Nanobody substitutions at the surface of an HNH domain-containing protein

A glutamate on a loop of the target, an HNH domain-containing protein, was the most distinctive residue of the site. In the starting model, the nanobody's CDR2 met it with a salt bridge and its CDR3 with hydrogen bonds. Beside it lay a patch of loop isoleucines and helical aromatic residues, edged by lysines. All structures and binding effects described here came from computation, and none was measured.

Target sequence: MHKQTKATSISKSVKCAVYERDGYRCIICESSQGQPNAHYIARSQGGLGIEENIVTLCPSCHREYDQSDKRATYKEFIRNYLMKKYPAWDENKLIYRKWRF

Starting nanobody: EVQLVESGGGVVQPGRSLRLSCAASGFTLLNDSMHWVRQAPGKGLEWIGNIRAFDITNYNPSLKSLVTISRDDSTNTLYLQMNSLRAEDTAIYYCARTSIGQVGSTGNLDAIDYWGKGTLVTVSS

The two are predicted to dock like this:
């Protein structure tokens, strides 16, 4: 398995932790149809599969986030949510890096 | 400092409409869940509804046809429109906030972290 694919994949333990953190609901609309599988920094951009980068979204909110002109607004909400949950949250630590400085 | 100040209460005749306002200061409304809650004389707190990010609104089913919650981001103001008022709508009306980090705020009074002072609405003929 390519190291970036492994680092950006979401483990079962991370999914469980995220789901519990999010109250088992979509963080946008509070629907019980949420799944803990949405990356704040996308996998294609090297976004890590860690709880500081993952949120629970229902299918419709996930679609709006991924595929609509509202993406920037959804991303800003998700950022603010994660910053509230993690006091030391740092966007620069959410990306897979082959070399660390 | 966070403050929520309700206004627009008063005495109103049955069948009339009334719009309450909630002026917010010390934060912006956009990301938080904002609620209206009321307490009739001798009764407990009754959740009316909320408005969340992206103008997602939810209402107490028993009140859904009678109320509308909205906000104006340019004035940082939350509104409650009430129609076809009845004597049983006499209550102190509060605006309230749940911060962005709390999921499950809808219908959940325990999730509220800031309360306004309330405004009295009296529906009397």
């Amino acid at each position: 398995m390519h190291k970036q694919t492994k680092a950006t994949s979401i483990s079962k333990s991370v999914k469980c932790a995220v789901y519990e953190r999010d109250g088992y609901r979509c963080i946008i609309c509070e629907s019980s149809q949420g799944q803990p599988n949405a990356h704040y920094i996308a996998r294609s951009q090297g976004g890590l599969g860690i709880e500081e980068n993952i949120v629970t979204l229902c299918p419709s909110c996930h679609r709006e986030y991924d595929q609509s002109d509202k993406r920037a607004t959804y991303k800003e909400f998700i950022r603010n949510y994660l910053m509230k949950k993690y006091p030391a949250w740092d966007e620069n630590k959410l990306i897979y890096r082959k070399w660390r400085f | 400092e966070v403050q929520l100040v309700e206004s627009g209460g008063g005495v109103v005749q049955p069948g009339r409409s009334l719009r309450l306002s909630c002026a917010a200061s010390g934060f912006t409304l956009l990301n938080d869940s904002m609620h209206w809650v009321r307490q009739a004389p001798g009764k407990g707190l009754e959740w009316i509804g909320n408005i969340r990010a992206f103008d997602i609104t939810n209402y107490n089913p028993s009140l859904k046809s009678l109320v509308t919650i909205s906000r104006d981001d340019s004035t940082n103001t939350l509104y409650l429109q009430m129609n076809s008022l009845r004597a049983e709508d006499t209550a102190i009306y509060y605006c309230a906030r749940t911060s962005i980090g709390q999921v499950g705020s809808t219908g959940n009074l325990d999730a509220i972290d800031y309360w306004g002072k309330g405004t009295l609405v009296t529906v009397s003929s």

Residues are numbered sequentially along each chain, not by an antibody scheme. At the start, binder Arg52, Gly104, Ser105 and Thr106 surrounded that glutamate, target Glu30. Binder Asn31, Ala53, Phe54, Ile56, Ile100 and Val103 covered the neighbouring patch, which included target Ile28, Tyr74, Phe77 and Tyr81. Each mutant was made from, and compared with, the best design so far, called the parent.

Mutant 1. Ile56Met + Ser105Phe was predicted to bind worse than the starting design. Binder Met56 lay against target Ile28 and Cys29, as the isoleucine had. Binder Phe105 kept the backbone hydrogen bond to target Glu30 but, having no hydroxyl, lost the one made by the serine side chain. Elsewhere, binder Arg52 gained contact with target Cys29, and binder Asn31 left target Phe77. The missing hydrogen bond seemed the likeliest cause, although the paired substitutions could not be separated here. Neither was kept.

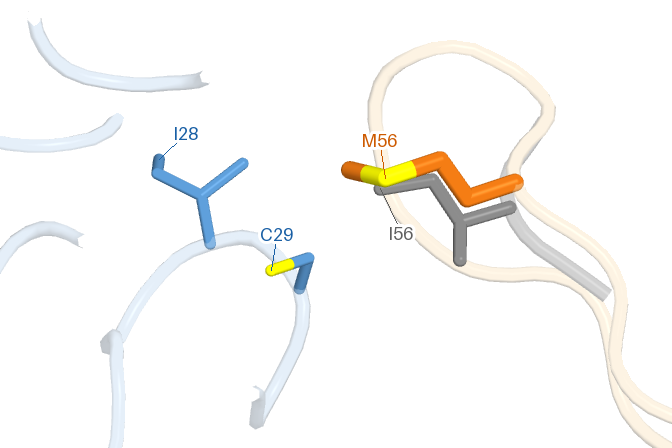
Ile56Met beside target Ile28 and Cys29, with the old side chain in gray, the new one in orange and the target's residues in blue. Each close-up shows one of several predicted models, with close polar atoms joined by dashes; the text follows the consensus of the predictions, so the two can differ.

Mutant 2. With Asp32Tyr, predicted binding was far worse. Binder Asp32, in CDR1, had no consistent contact with the target, and the mutant could not be placed with confidence, so the contacts did not explain the loss. A bulky ring may have disturbed the arrangement of the binding loops. The aspartate stayed.

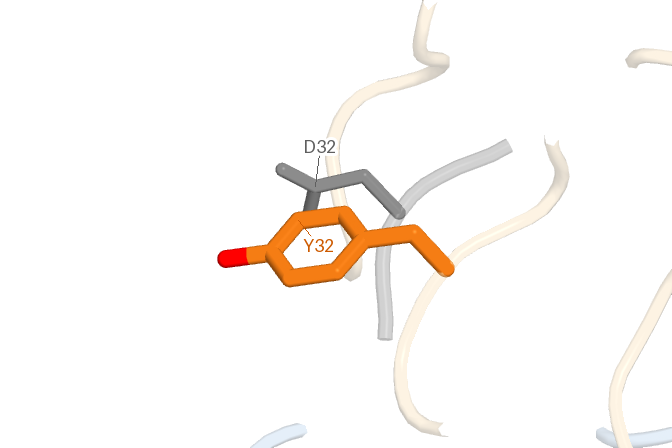
Asp32Tyr in the binder, with no target residue near enough to be drawn.

Mutant 3. Phe54Leu left predicted binding about the same. In CDR2, the phenylalanine had rested among target Ile28, Thr73, Tyr74 and Phe77, and leucine reached all of these except Phe77. Binder Asn31 also shifted from target Phe77 to Asn80. A smaller hydrophobic side chain apparently covered this surface well enough without an aromatic ring. As nothing was gained, the parent kept Phe54.

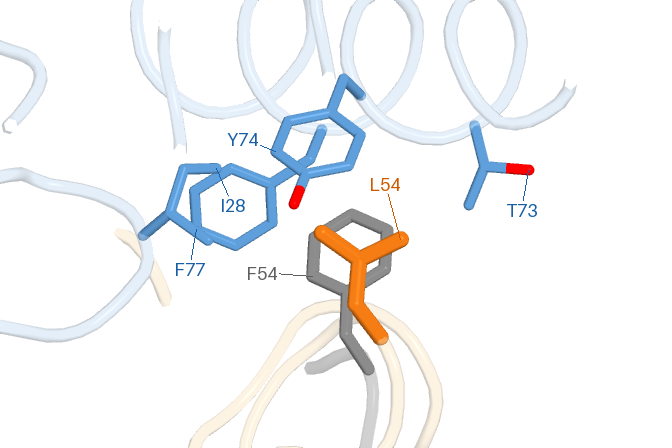
Phe54Leu with target Ile28, Thr73, Tyr74 and Phe77.

Mutant 4. The Ile100Pro mutant was predicted to bind far worse. Binder Ile100, in CDR3, had lain along a target helix, touching Phe77, Asn80, Tyr81 and Lys84. With proline, no reliable binding arrangement emerged. Proline has a shorter reach and restricts the backbone, so it probably both removed hydrophobic contact and altered the loop. It was discarded.

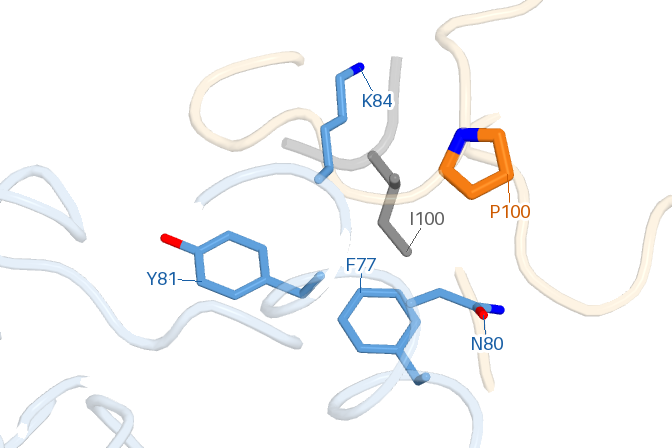
Ile100Pro with target Phe77, Asn80, Tyr81 and Lys84.

Mutant 5. Ala53Ile was predicted to bind far better. The alanine methyl group in CDR2 had touched only target Phe77, whereas isoleucine spanned Phe77 on the helix and Ile28 on the target's loop. Next to it, binder Phe54 traded contact with target Phe77 for Lys70. The larger, branched side chain probably filled a hydrophobic space that alanine had left partly empty, burying more nonpolar surface. This mutant became the parent.

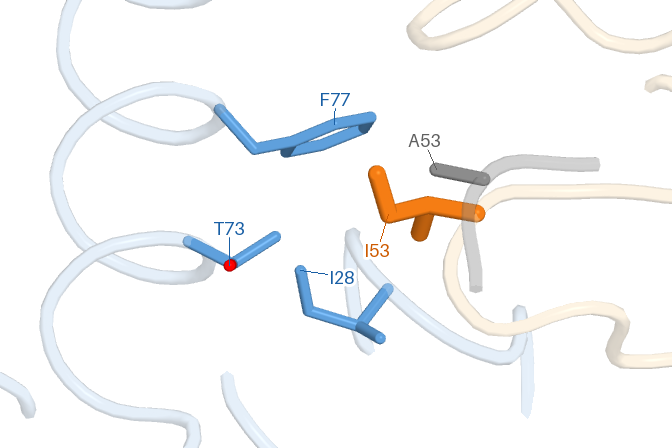
Ala53Ile among target Ile28, Thr73 and Phe77.

Mutant 6. Ile100Arg made predicted binding far worse. In the new parent, binder Ile100 touched target Phe77, Asn80 and Tyr81, while the arginine mutant gave no trustworthy model of the complex. A long, positively charged side chain was presumably a poor match for a largely aromatic surface with target Lys84 close by. Isoleucine was retained.

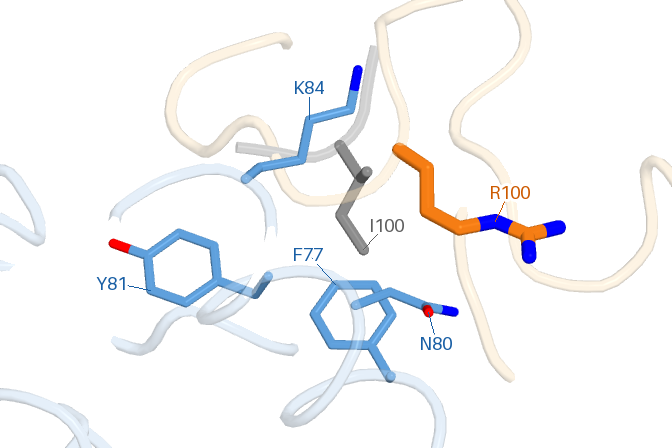
Ile100Arg beside target Phe77, Asn80, Tyr81 and Lys84.

Mutant 7. For Ile100Phe, the prediction was worse binding. Phenylalanine met the same target residues as isoleucine, namely Phe77, Asn80 and Tyr81, so no lost partner accounted for the drop. Hydrophobicity alone seemed insufficient, and a flat ring may have fitted the helix less closely than a compact, branched side chain. The parent was unchanged.

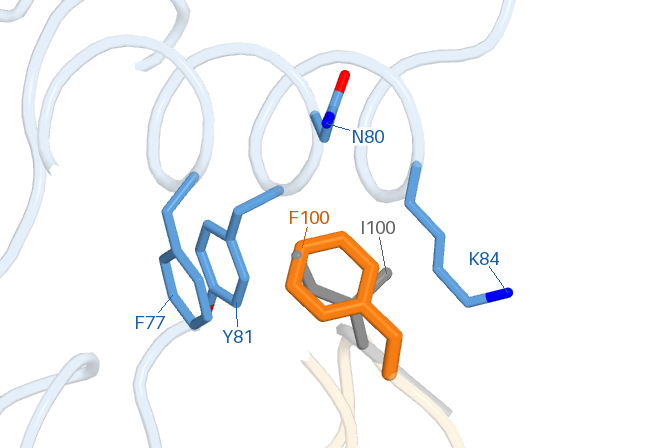
Ile100Phe with target Phe77, Asn80, Tyr81 and Lys84.

Mutant 8. The nanobody carrying Gly104Asn was predicted to bind better. In CDR3, glycine had offered only a backbone hydrogen bond to target Glu30. Asparagine preserved it, settled against target Gly23 and formed a hydrogen bond to that residue's backbone. Binder Val103 also exchanged contact with target Ile27 for Gly23. The gain plausibly came from the amide giving CDR3 another hold on the target's loop, where a glycine leaves the backbone accessible. Asn104 was carried forward with Ile53.

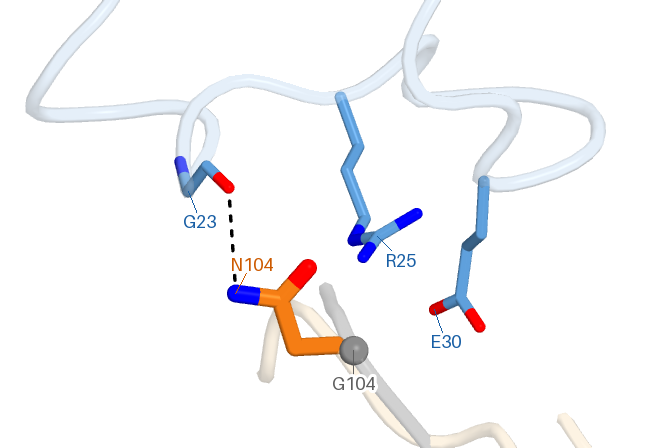
Gly104Asn near target Gly23, Arg25 and Glu30.

Mutant 9. Far worse binding was predicted for Arg52Gly. Binder Arg52, in CDR2, had donated hydrogen bonds to the backbone of target Ile27 and Ile28, and had lain against target Glu30 in a salt bridge. Glycine had no side chain to do any of this, and the mutant's position on the target was uncertain. The result suggested that the arginine anchored CDR2 to the target's loop, and the parent kept it.

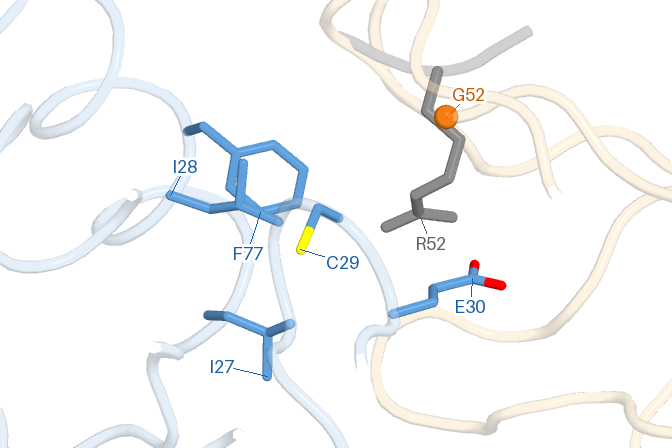
Arg52Gly with target Ile27, Ile28, Cys29, Glu30 and Phe77.

Mutant 10. Ile56Met + Val103Glu was predicted to bind about as well as the parent. Binder Ile56 by now touched only target Cys29, and methionine reached Ile28 as well. Binder Glu103 kept valine's contacts with target Asp22 and Gly23, lost Tyr81 and formed a salt bridge with Lys85. Elsewhere, binder Ile100 reached target Lys84 and binder Asn104 reached target Arg25, while binder Ile53 lost target Ile28. Gains and losses may have cancelled, since a surface salt bridge often adds little once the charges have given up their water. Neither substitution was adopted.

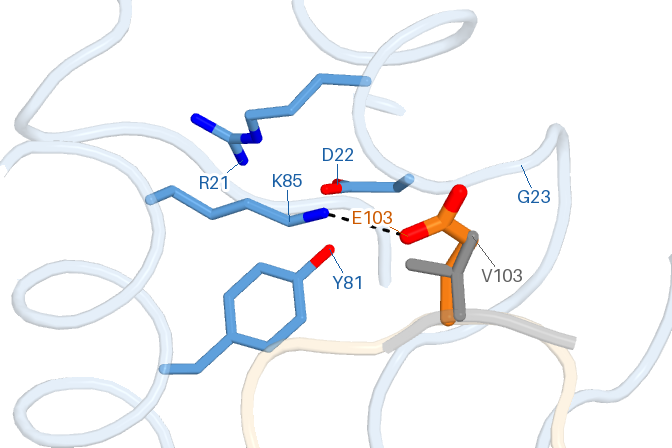
Val103Glu among target Arg21, Asp22, Gly23, Tyr81 and Lys85.

Mutant 11. Phe54Tyr was predicted to bind far worse. Tyrosine stayed against target Lys70, Thr73 and Tyr74 and added a hydrogen bond to Thr73, but both it and binder Ile53 lost contact with target Ile28. Accommodating the hydroxyl may have pulled this part of CDR2 off the hydrophobic patch. That reading agreed with the tolerated leucine in mutant 3, which was nonpolar and had kept the Ile28 contact. Phe54 remained in the parent.

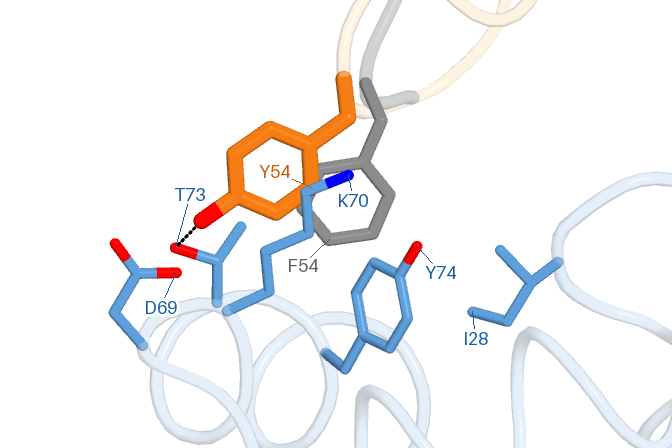
Phe54Tyr with target Ile28, Asp69, Lys70, Thr73 and Tyr74.

Mutant 12. With Arg52Ser, the nanobody was predicted to bind far worse, and it yielded no dependable model of the complex. Serine can form hydrogen bonds, but it is short and uncharged, so it could hardly replace arginine's links to target Glu30 and the backbone of Ile27 and Ile28. Together with the glycine result, this pointed to a need for reach and probably positive charge. Arg52 stayed.

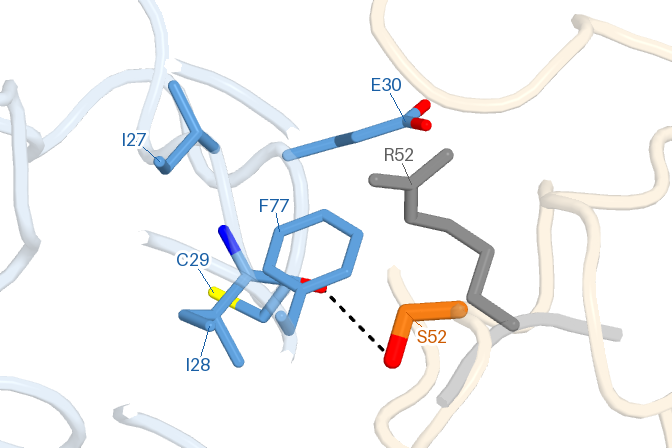
Arg52Ser beside target Ile27, Ile28, Cys29, Glu30 and Phe77.

Mutant 13. Leu29Ile + Asn31Phe, both in CDR1, gave better predicted binding. Binder position 29 made no lasting target contact with either side chain. Binder Asn31 had touched only target Phe77, whereas Phe31 extended across Glu76, Phe77 and Asn80 on the same helix. Binder Ile100 also regained target Lys84. Broader coverage of the helix was a reasonable explanation, but an indirect effect of Ile29 on loop shape could not be excluded. Both substitutions entered the parent.

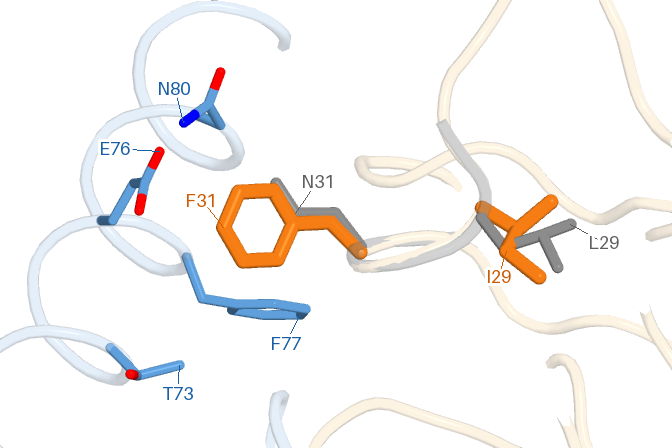
Leu29Ile + Asn31Phe with target Thr73, Glu76, Phe77 and Asn80.

Mutant 14. Phe31Asp made no appreciable difference to predicted binding. Aspartate lost target Glu76, still touched Phe77, and replaced the ring's contact with Asn80 by a hydrogen bond. Binder position 31 therefore did not seem to need an aromatic residue. Either engaging target Phe77 and Asn80 together was enough, whatever the chemistry, or binder Ile29 had supplied some of the previous gain. The parent kept Phe31.

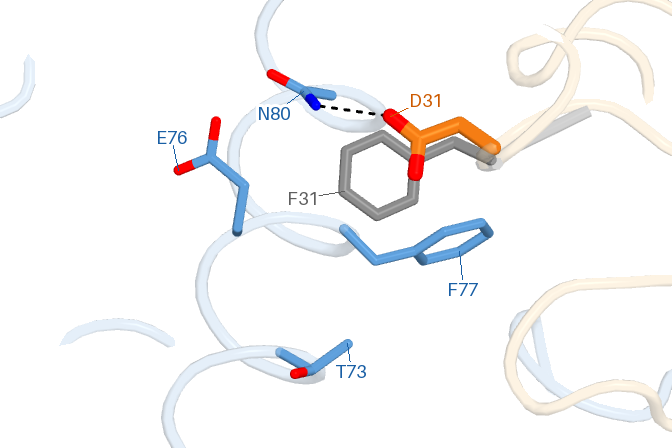
Phe31Asp beside target Thr73, Glu76, Phe77 and Asn80.

Mutant 15. The prediction for Ser105Gln was far worse binding. Binder Ser105 had hydrogen-bonded to target Glu30 through both backbone and side chain, whereas glutamine held no consistent target contact. Binder Asn104 also lost its hydrogen bond to target Gly23, although binder Ile56 gained target Ile28. Glutamine was polar but probably too long, displacing this stretch of CDR3. As in mutant 1, a larger residue failed to reproduce the serine's bonding, and it was not kept.

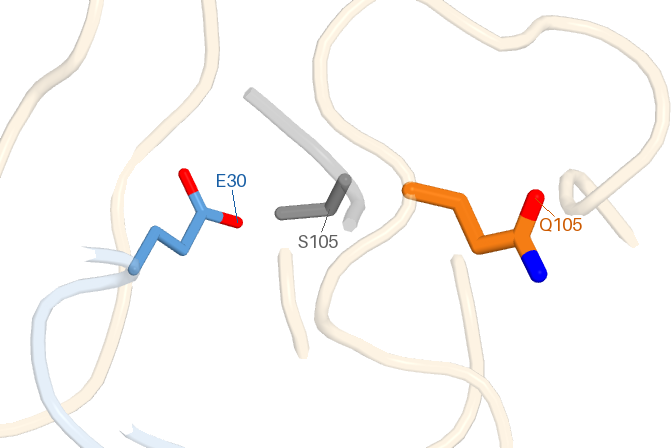
Ser105Gln next to target Glu30.

Mutant 16. Ile100Trp was predicted to bind far worse. Tryptophan still touched target Asn80, Tyr81 and Lys84 but lost Phe77, and binder Ile53 came away from target Ile28. The indole was probably too bulky to sit where isoleucine had, unsettling the neighbouring contacts too. This fitted the milder loss seen with the smaller phenylalanine ring. The parent retained Ile100.

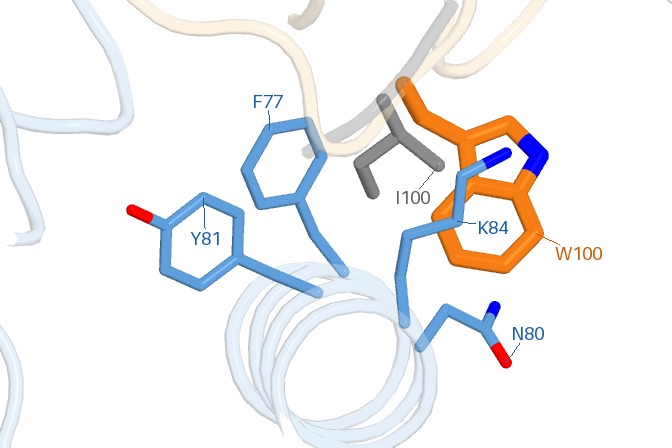
Ile100Trp with target Phe77, Asn80, Tyr81 and Lys84.

The best design overall was mutant 13, which carried Leu29Ile + Asn31Phe + Ala53Ile + Gly104Asn. It was predicted to bind far better than the starting nanobody, and its interface was modelled with confidence.

Final nanobody: EVQLVESGGGVVQPGRSLRLSCAASGFTILFDSMHWVRQAPGKGLEWIGNIRIFDITNYNPSLKSLVTISRDDSTNTLYLQMNSLRAEDTAIYYCARTSIGQVNSTGNLDAIDYWGKGTLVTVSS

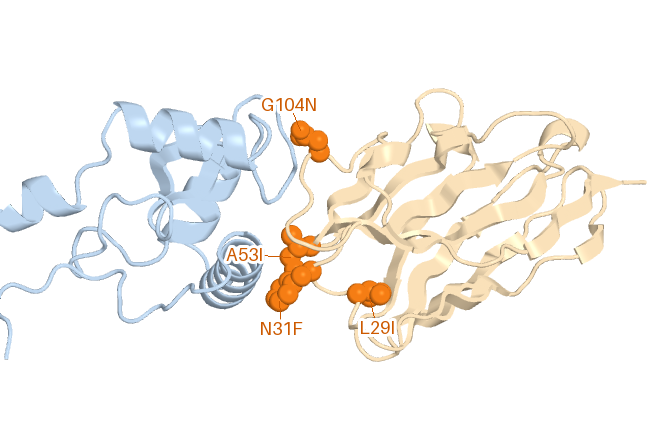
The whole final complex, with the target in pale blue, the binder in pale orange and the side chains that differ from the start as orange spheres.

On the target's loop, the predictions favored polar side chains of closely matched length. Binder Arg52 joined target Glu30 to the backbone of Ile27 and Ile28, and the small hydroxyl side chain of binder Ser105 also held Glu30. Binder Asn104 added a hydrogen bond to target Gly23 without giving up its backbone bond to Glu30. Binder Thr106 and Gly101 hydrogen-bonded to target Glu30 and Lys85, respectively, but were never varied.

Over target Ile28, Tyr74, Phe77 and Tyr81, the predictions favored nonpolar side chains that fitted the available space: isoleucine at binder positions 53 and 100, and phenylalanine or leucine at 54. There was more latitude at binder position 31, where phenylalanine and aspartate served about equally, and at 56 and 103, where methionine and glutamate were tolerated as a pair. The binder changes to avoid, by these predictions, were shortening Arg52, enlarging Ser105, putting tyrosine at 32 or 54, and replacing Ile100 with proline, arginine or an aromatic residue.